# Changes at the interface of a minibinder with phosphatidylethanolamine-binding protein

The surface that the binder covered on phosphatidylethanolamine-binding protein ran from a proline-rich N-terminal stretch across a largely nonpolar helix, with charged residues at its rim. The binder was a 78-residue minibinder with two helices joined by a loop.

Target sequence: MTARIPLPYDFLPPVPAFELRSADLVDGATMPDEHVHARGNASPQLAWSGFPAGTRSFAVTCYDPDAPTAAGWWHWLAVNLPAEVTELPRGAGADDGGLPGGAFHVRNDFPGHRYDGAAPPPGPAHRYVFVVHALDVPALEVGPDTPAAQVGFHLTAHALGRAVLTVEYQSAP

Starting binder: QEEFEELEEERKEAMEEARERMEEIIAEARKEAAKSGSPSKAEFSKEAMEELMQAYIIISAFVDFLAFKARMEEREER

Co-folded model of the target and the binder:
């Protein structure tokens, strides 16, 4: 069995985990077609709980660590969700209008200011790692066109906790 | 071989030091914010931000090293 790389969170400053659930996704399972880039391309419903006291905002990301690039592939970056928001409905990632007030998308690697679903090349399955980041500030110092790697740095610097849900998708060989 | 294992250990030590330094900087900023009575103001000085970024880069490079290693092992299986 081929060893898979650990997630970057395994090496970053540790933070408490909290619960991420979905009506659409099952942790460790295949991403349903409704959420795949070439198919329905809709963001999944996400709900979270158990985050640390002192949380001032959330960010939601989806990242493919298995993409054959030097830096993976960012599928979704939604930032500045208010602390009272603990759920996003299916399709919230279509544009900023689907996000609670003040929240917005940072450009993903496709590019676009939205969720874009799994699109691995034919071959082995890729992981799609959904993370809700509980943050110690009400807003990150990032904009819609901040490079995704810099957004990742800001998320790390301000993280109080992370909730992770991972699915896989394989394009037929 | 032995040279690759030595490089891996050196990179791991650098990653661990960088992680510890990040933890220290973040904890200090939060401590200072708590003292001010404004916990939502976990601010970093310019110097602290630069140090955080350098540490983050070192950790990211170690993750890339592990990804490279995993891909080499995958090729050998094929």
């Amino acid at each position: 069995m081929t060893a898979r790389i650990p997630l970057p969170y395994d090496f970053l400053p540790p933070v408490p985990a909290f619960e991420l659930r979905s009506a659409d996704l099952v942790d460790g399972a295949t991403m349903p077609d409704e959420h795949v880039h070439a198919r329905g391309n809709a963001s999944p419903q996400l709900a979270w709980s158990g985050f640390p006291a002192g949380t001032r905002s959330f960010a939601v990301t989806c990242y493919d660590p298995d993409a054959p690039t030097a830096a993976g592939w960012w599928h979704w970056l939604a930032v500045n969700l208010p602390a009272e928001v603990t759920e996003l409905p299916r399709g919230a990632g279509a544009d900023d209008g689907g996000l609670p007030g003040g929240a917005f998308h940072v450009r993903n690697d496709f590019p676009g200011h939205r969720y874009d679903g799994a699109a691995p090349p034919p071959g082995p399955a890729h992981r799609y790692v959904f993370v809700v980041h509980a943050l110690d500030v009400p807003a990150l110092e990032v904009g819609p066109d901040t490079p995704a790697a810099q957004v990742g740095f800001h998320l790390t610097a301000h993280a109080l906790g992370r909730a992770v849900l991972t699915v896989e998708y394989q394009s037929a060989p | 071989q032995e040279e690759f294992e030595e490089l891996e250990e050196e990179r791991k030590e650098a990653m661990e030091e960088a992680r510890e330094r990040m933890e220290e900087i973040i904890a200090e900023a939060r401590k200072e914010a708590a003292k001010s009575g404004s916990p939502s103001k976990a601010e970093f000085s310019k110097e602290a931000m630069e140090e955080l970024m350098q540490a983050y880069i070192i950790i990211s490079a170690f993750v890339d090293f592990l990804a490279f290693k995993a891909r080499m092992e995958e090729r050998e299986e094929r």

All structures and outcomes were computed by prediction, and none came from an experiment. At each step, a script changed the binder that was then the running best, and the variant was compared with it.

## 1. p.Glu50Lys + p.Tyr56Trp

In the binder's second helix, Glu50 had no stable contact, while Tyr56 lay against target Leu12, Gly152, Phe153 and Thr156. The variant greatly underperformed the starting design in silico. It could not be placed reliably, perhaps because tryptophan was too bulky, although the changes were not separated.

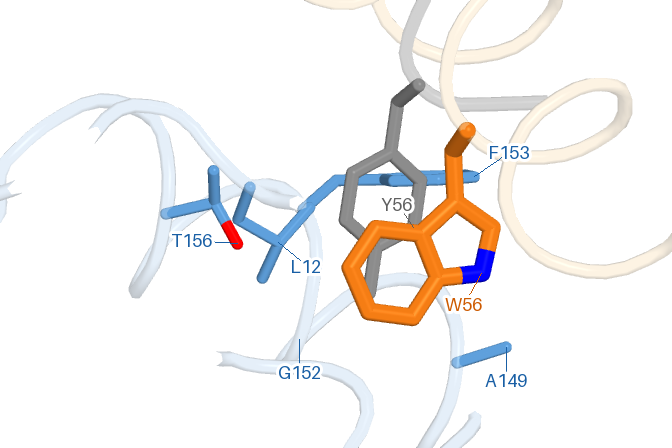
Binder p.Tyr56Trp is shown near target Leu12, Phe153 and Thr156, with the old side chain gray, the new one orange and target residues blue. Dashes in these pictures mark polar contacts in a single prediction; the description keeps to bonds found in a majority of the models.

## 2. p.Arg19Leu + p.Asp64Asn

Binder Arg19, in the first helix, rested on target Leu12 and Pro13; Asp64, in the second, grazed target Ala70. The pair was computed to be strongly unfavorable. No dependable binding mode emerged to show which change mattered.

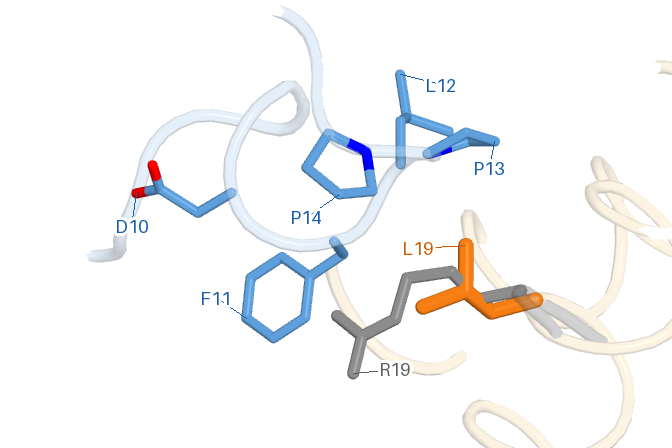
Binder p.Arg19Leu is shown beside target Asp10 through Pro14.

## 3. p.Glu23Ile + p.Met49Lys

Glu23 in the binder's first helix touched target Pro13 and Pro14, and Met49 in its second touched target Phe153. The variant was a better predicted binder, and both changes were carried forward. Ile23 lay against target Pro13, while Lys49 formed a salt bridge with target Glu141. Either the nonpolar match to proline or the charge pair may have helped.

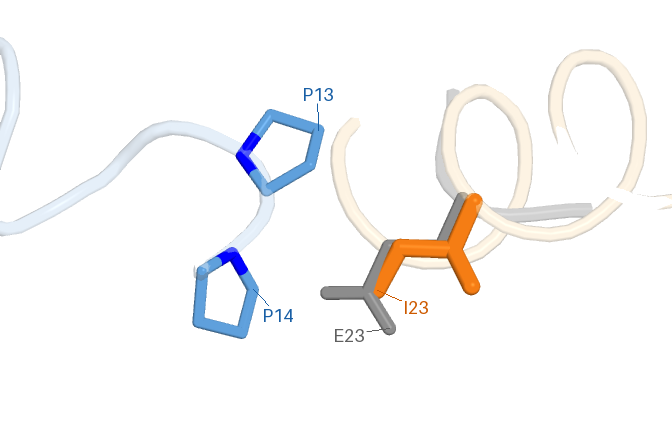
Binder p.Glu23Ile is shown beside target Pro13 and Pro14.

## 4. p.Ile26Asn + p.Tyr56Glu

Binder Ile26, in the first helix, contacted target Ala157, and Tyr56 occupied the patch around target Phe153. This variant fell far below the running best in silico. Its placement was uncertain; polar side chains probably suited these nonpolar sites poorly.

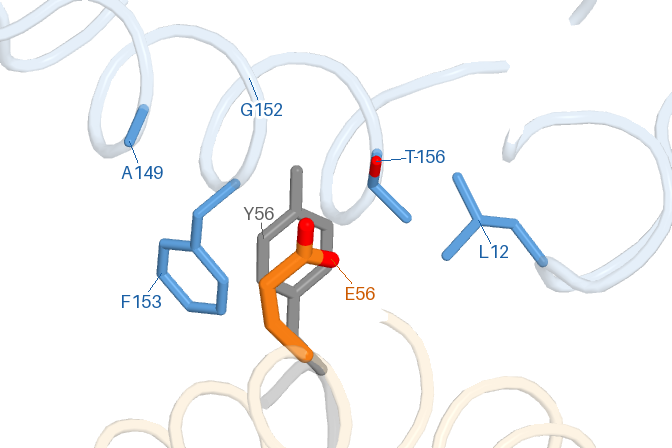
Binder p.Tyr56Glu is overlaid on the earlier design's pose, near target Leu12, Phe153 and Thr156.

## 5. p.Val63Asp + p.Glu77Tyr

Along the binder's second helix, Val63 met target Pro8 and Phe11, and Glu77 brushed target Met1. The result was a poorer predicted binder. Asp63 retained only target Phe11, Tyr77 found no lasting partner, and binder Glu74 lost target Thr2. Putting a carboxylate against an aromatic ring was a plausible cost.

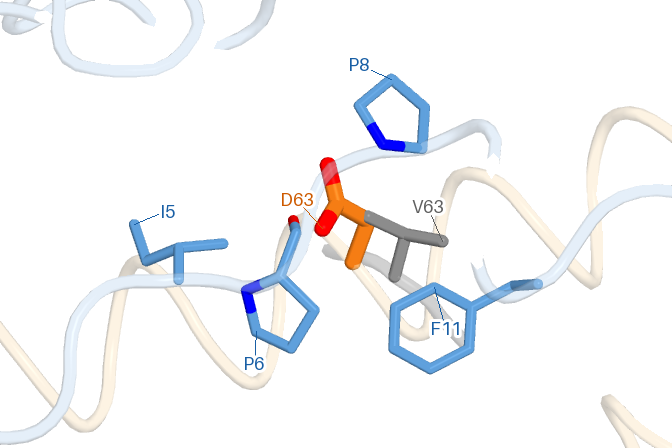
Binder p.Val63Asp is shown with target Ile5, Pro6, Pro8 and Phe11.

## 6. p.Met22Ile + p.Phe44Leu

Met22 in the binder's first helix touched target Pro13, and Phe44 in its loop covered target Ala157 and His158. The combination was computed to be highly unfavorable. The complex was too uncertain to interpret, but both replacements were hydrophobic, suggesting that shape mattered.

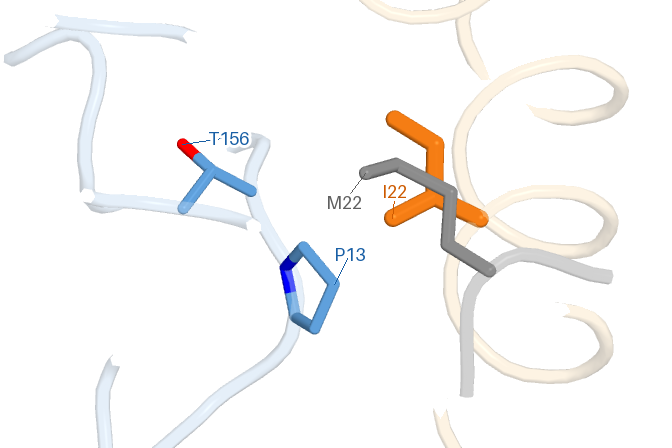
Binder p.Met22Ile is shown near target Pro13 and Thr156.

## 7. p.Arg19His + p.Ala67Asp

Binder Arg19 hydrogen-bonded to the target's Phe11 backbone and lay along its Leu12 and Pro13; binder Ala67, in the second helix, touched target Ile5. The variant underperformed by a wide margin in silico. His19 kept the hydrogen bond but not the packing, Asp67 still met target Ile5, and binder Ile26 lost target Ala157. Reduced packing or a charge beside isoleucine could have been responsible.

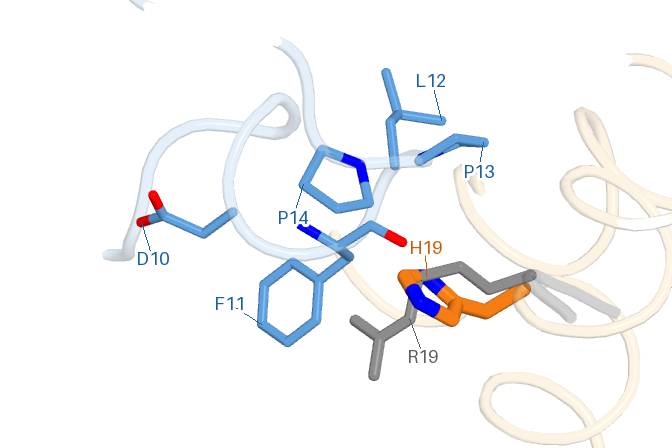
Binder p.Arg19His is shown with target Phe11, Leu12 and Pro13.

## 8. p.Met22Ala + p.Pro39Glu

Binder Met22 rested on target Pro13, while Pro39 in the binder's loop skimmed target Arg56 and Asp136. A much poorer predicted binder resulted. Ala22 hardly reached target Pro13, Glu39 had no stable partner, and binder Phe44 lost target His158. New contacts from binder Ile23, Ile26 and Arg30 apparently could not offset the shorter side chain or altered loop.

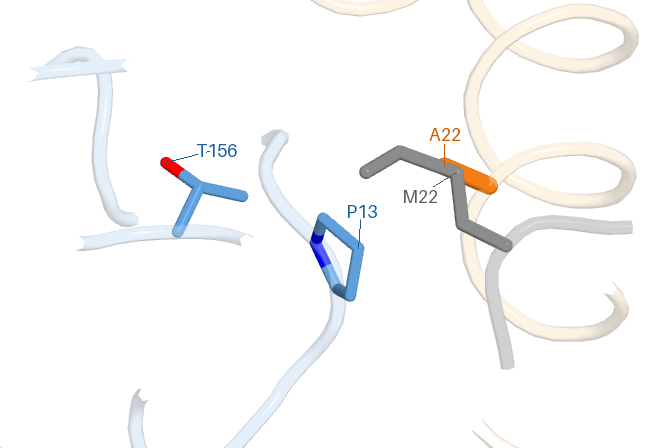
Binder p.Met22Ala is shown near target Pro13 and Thr156.

## 9. p.Ala67Lys + p.Ala70Ile

In the binder's second helix, Ala67 touched target Ile5 and Ala70 only just reached target Ala3. The variant outperformed the running best in silico and replaced it. Lys67 kept the Ile5 contact and hydrogen-bonded to the backbone of target Ala67 and Thr69. Ile70 covered target Ala3 and Ile5, and binder Arg71 gained a hydrogen bond to the target's Asp66 backbone. The larger side chains probably reached surface that alanine could not, though their separate contributions were unknown.

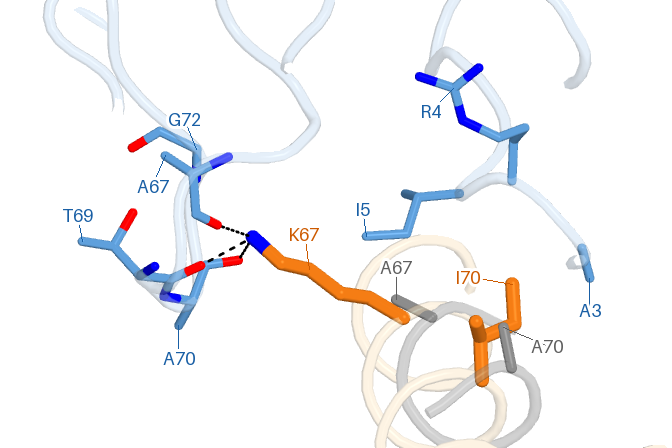
Binder p.Ala67Lys + p.Ala70Ile is shown with target Ala3, Ile5, Ala67 and Thr69.

## 10. p.Tyr56Val + p.Val63Ser

Binder Tyr56 spanned target Leu12 and the helix carrying Phe153, while binder Val63 met target Phe11. Together the changes were computed to be very unfavorable. Both new residues made only glancing contacts, and the salt bridge from binder Lys49 disappeared. The smaller side chains likely left nonpolar surface uncovered.

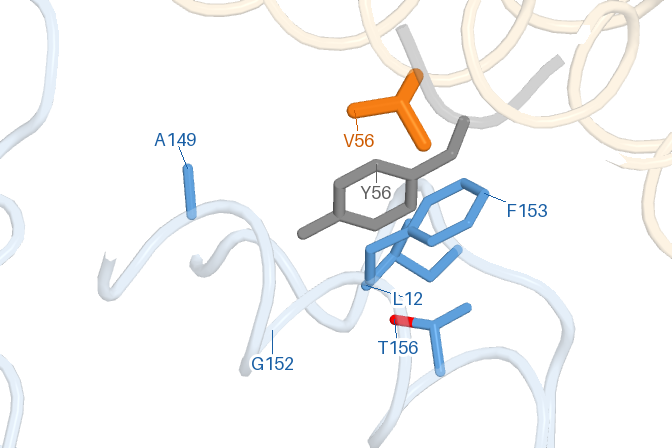
Binder p.Tyr56Val is shown among target Leu12, Gly152, Phe153 and Thr156.

## 11. p.Arg30Asn + p.Phe44Trp

Binder Arg30, in the first helix, made a salt bridge to target Asp136 and a hydrogen bond to the target's Ala159 backbone; binder Phe44 covered target Ala157 and His158. The variant was a far poorer predicted binder. Asn30 scarcely reached target Asp136, and Trp44 retained only target Ala157. Binder Lys41 paired with Asp136 instead, apparently without making up the losses.

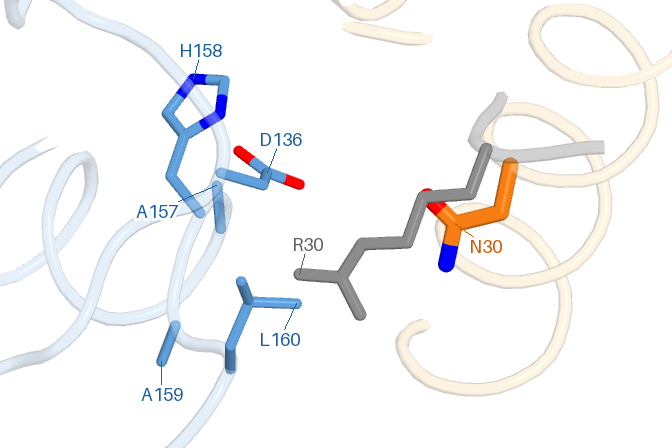
Binder p.Arg30Asn is shown near target Asp136 and Ala159.

## 12. p.Ser40Lys

Ser40 in the binder's loop lay against target Arg56. The change was computed to be about neutral and was not kept. Lys40 made no persistent contact and binder Arg71 lost its hydrogen bond, suggesting that neither interaction contributed much.

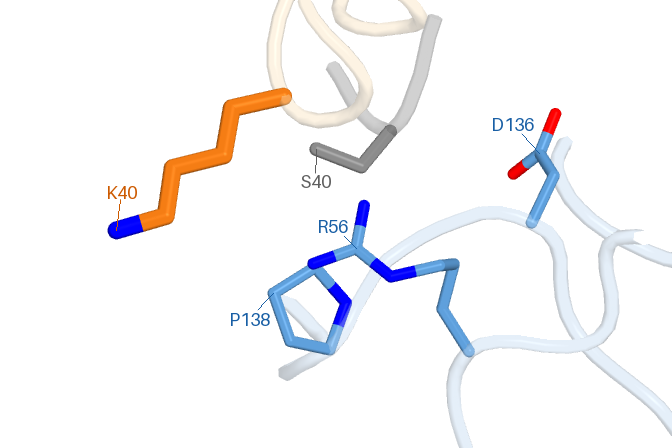
Binder p.Ser40Lys is shown with target Arg56, Asp136 and Pro138.

## 13. p.Arg30Tyr + p.Glu74His

Binder Arg30 held target Asp136 and Ala159, while Glu74, late in the binder's second helix, grazed target Thr2 and Ala3. In silico, the pair underperformed heavily. Tyr30 lay on target Leu160, and His74 touched target Thr2 and hydrogen-bonded to the target's Ala3 backbone. Losing arginine's polar interactions probably outweighed these gains.

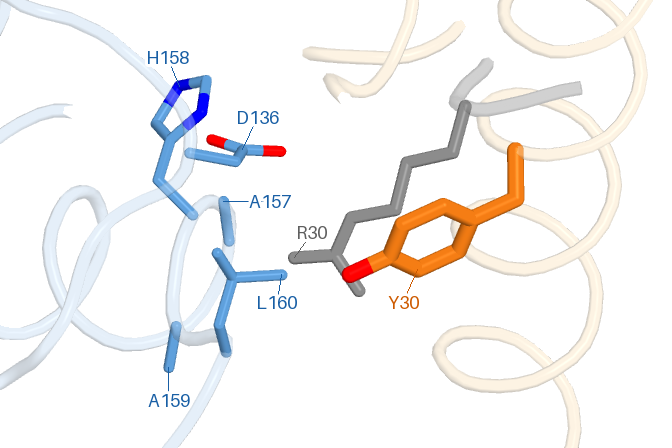
Binder p.Arg30Tyr is shown with target Asp136, Ala159 and Leu160.

## 14. p.Asp64Arg

Binder Asp64 made only marginal contact with target Ala70. The change was computed to be favorable and joined the running best. Arg64 settled against that alanine, and binder Lys67 gained a hydrogen bond to the target's Pro65 backbone. A longer, positive side chain may have better suited this target loop, with its backbone carbonyls and Asp66.

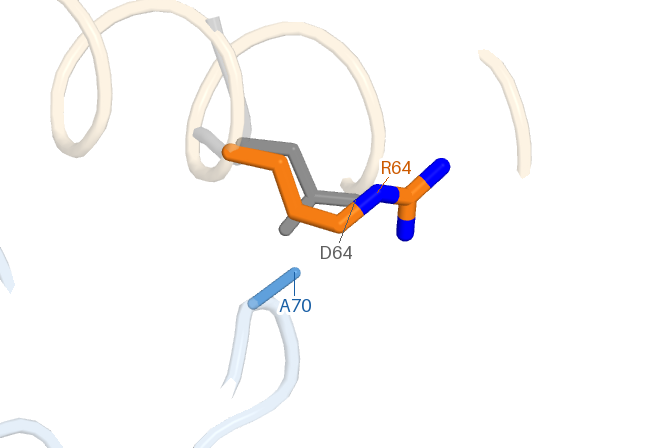
Binder p.Asp64Arg is shown beside target Ala70.

## 15. p.Tyr56Asn

Binder Tyr56 contacted target Leu12, Gly152, Phe153 and Thr156. Replacing it gave a much poorer predicted binder. Asn56 merely brushed target Leu12, and binder Met53 lost target Phe153. This isolated change suggested that the ring both filled the site and supported neighboring contacts.

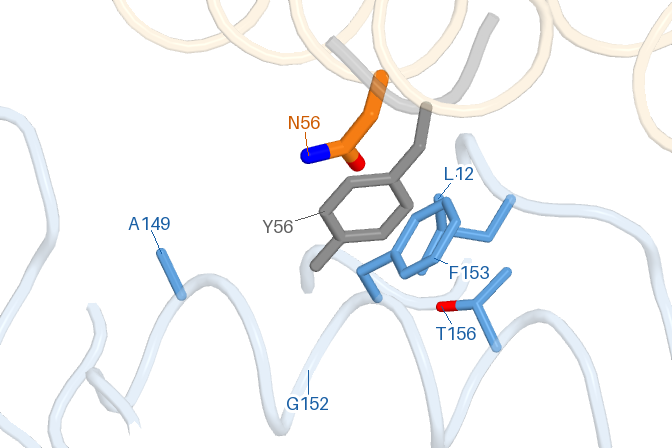
Binder p.Tyr56Asn is shown among target Leu12, Gly152, Phe153 and Thr156.

## 16. p.Leu52Trp

Leu52 in the binder's second helix sat against target Phe153. The change was computed to be strongly unfavorable. No reliable placement was found, possibly because the indole was too large to fit.

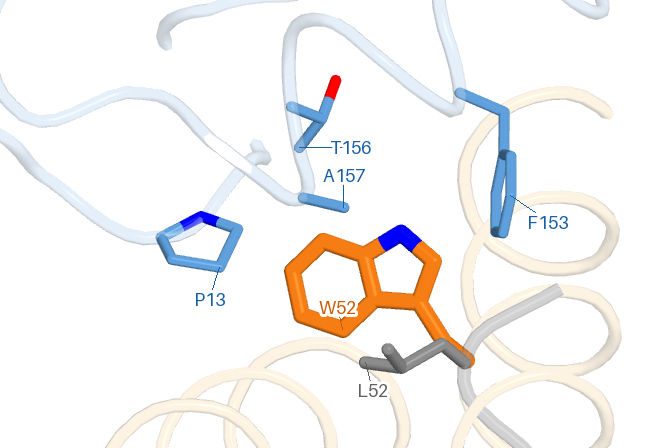
Binder p.Leu52Trp is shown near target Pro13, Phe153, Thr156 and Ala157.

## The resulting design and the target's preferences

The overall best came from step 14 and carried p.Glu23Ile + p.Met49Lys + p.Asp64Arg + p.Ala67Lys + p.Ala70Ile. It far outperformed the starting design in silico, with a confidently predicted interface.

Final binder: QEEFEELEEERKEAMEEARERMIEIIAEARKEAAKSGSPSKAEFSKEAKEELMQAYIIISAFVRFLKFKIRMEEREER

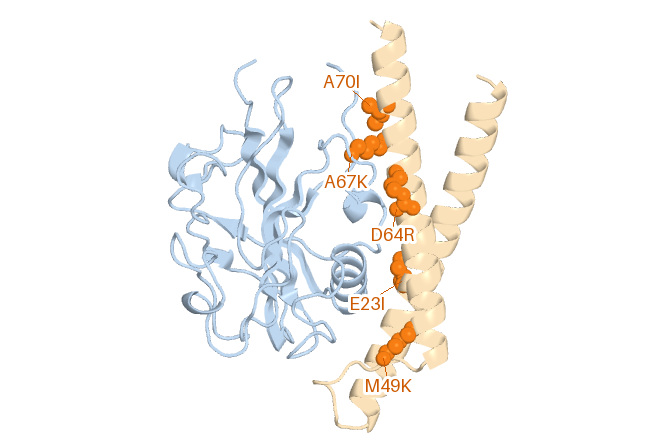
The final complex is shown with the target pale blue, the binder pale orange and the changed side chains as orange spheres.

The predictions favored a closely fitted nonpolar center. Binder position 56 did best as tyrosine, between target Leu12 and Phe153, and position 52 as leucine rather than tryptophan. Paired changes also suggested keeping binder Met22 on target Pro13, Phe44 on target Ala157 and His158, and Val63 on target Phe11.

Around that center, the predictions favored long, positive binder side chains with partners: Arg19 along target Phe11 to Pro13, Arg30 with target Asp136, Lys49 with target Glu141, and Arg64 and Lys67 at the target's Pro65 to Ala70 loop. Isoleucines at binder positions 23 and 70 supplied nonpolar contacts at the edges. Of these outer residues, only Arg64 was tested alone.

The predictions disfavored designs that shrank or enlarged the central side chains, placed polar or acidic groups on the nonpolar patches, or gave up binder Arg19 or Arg30.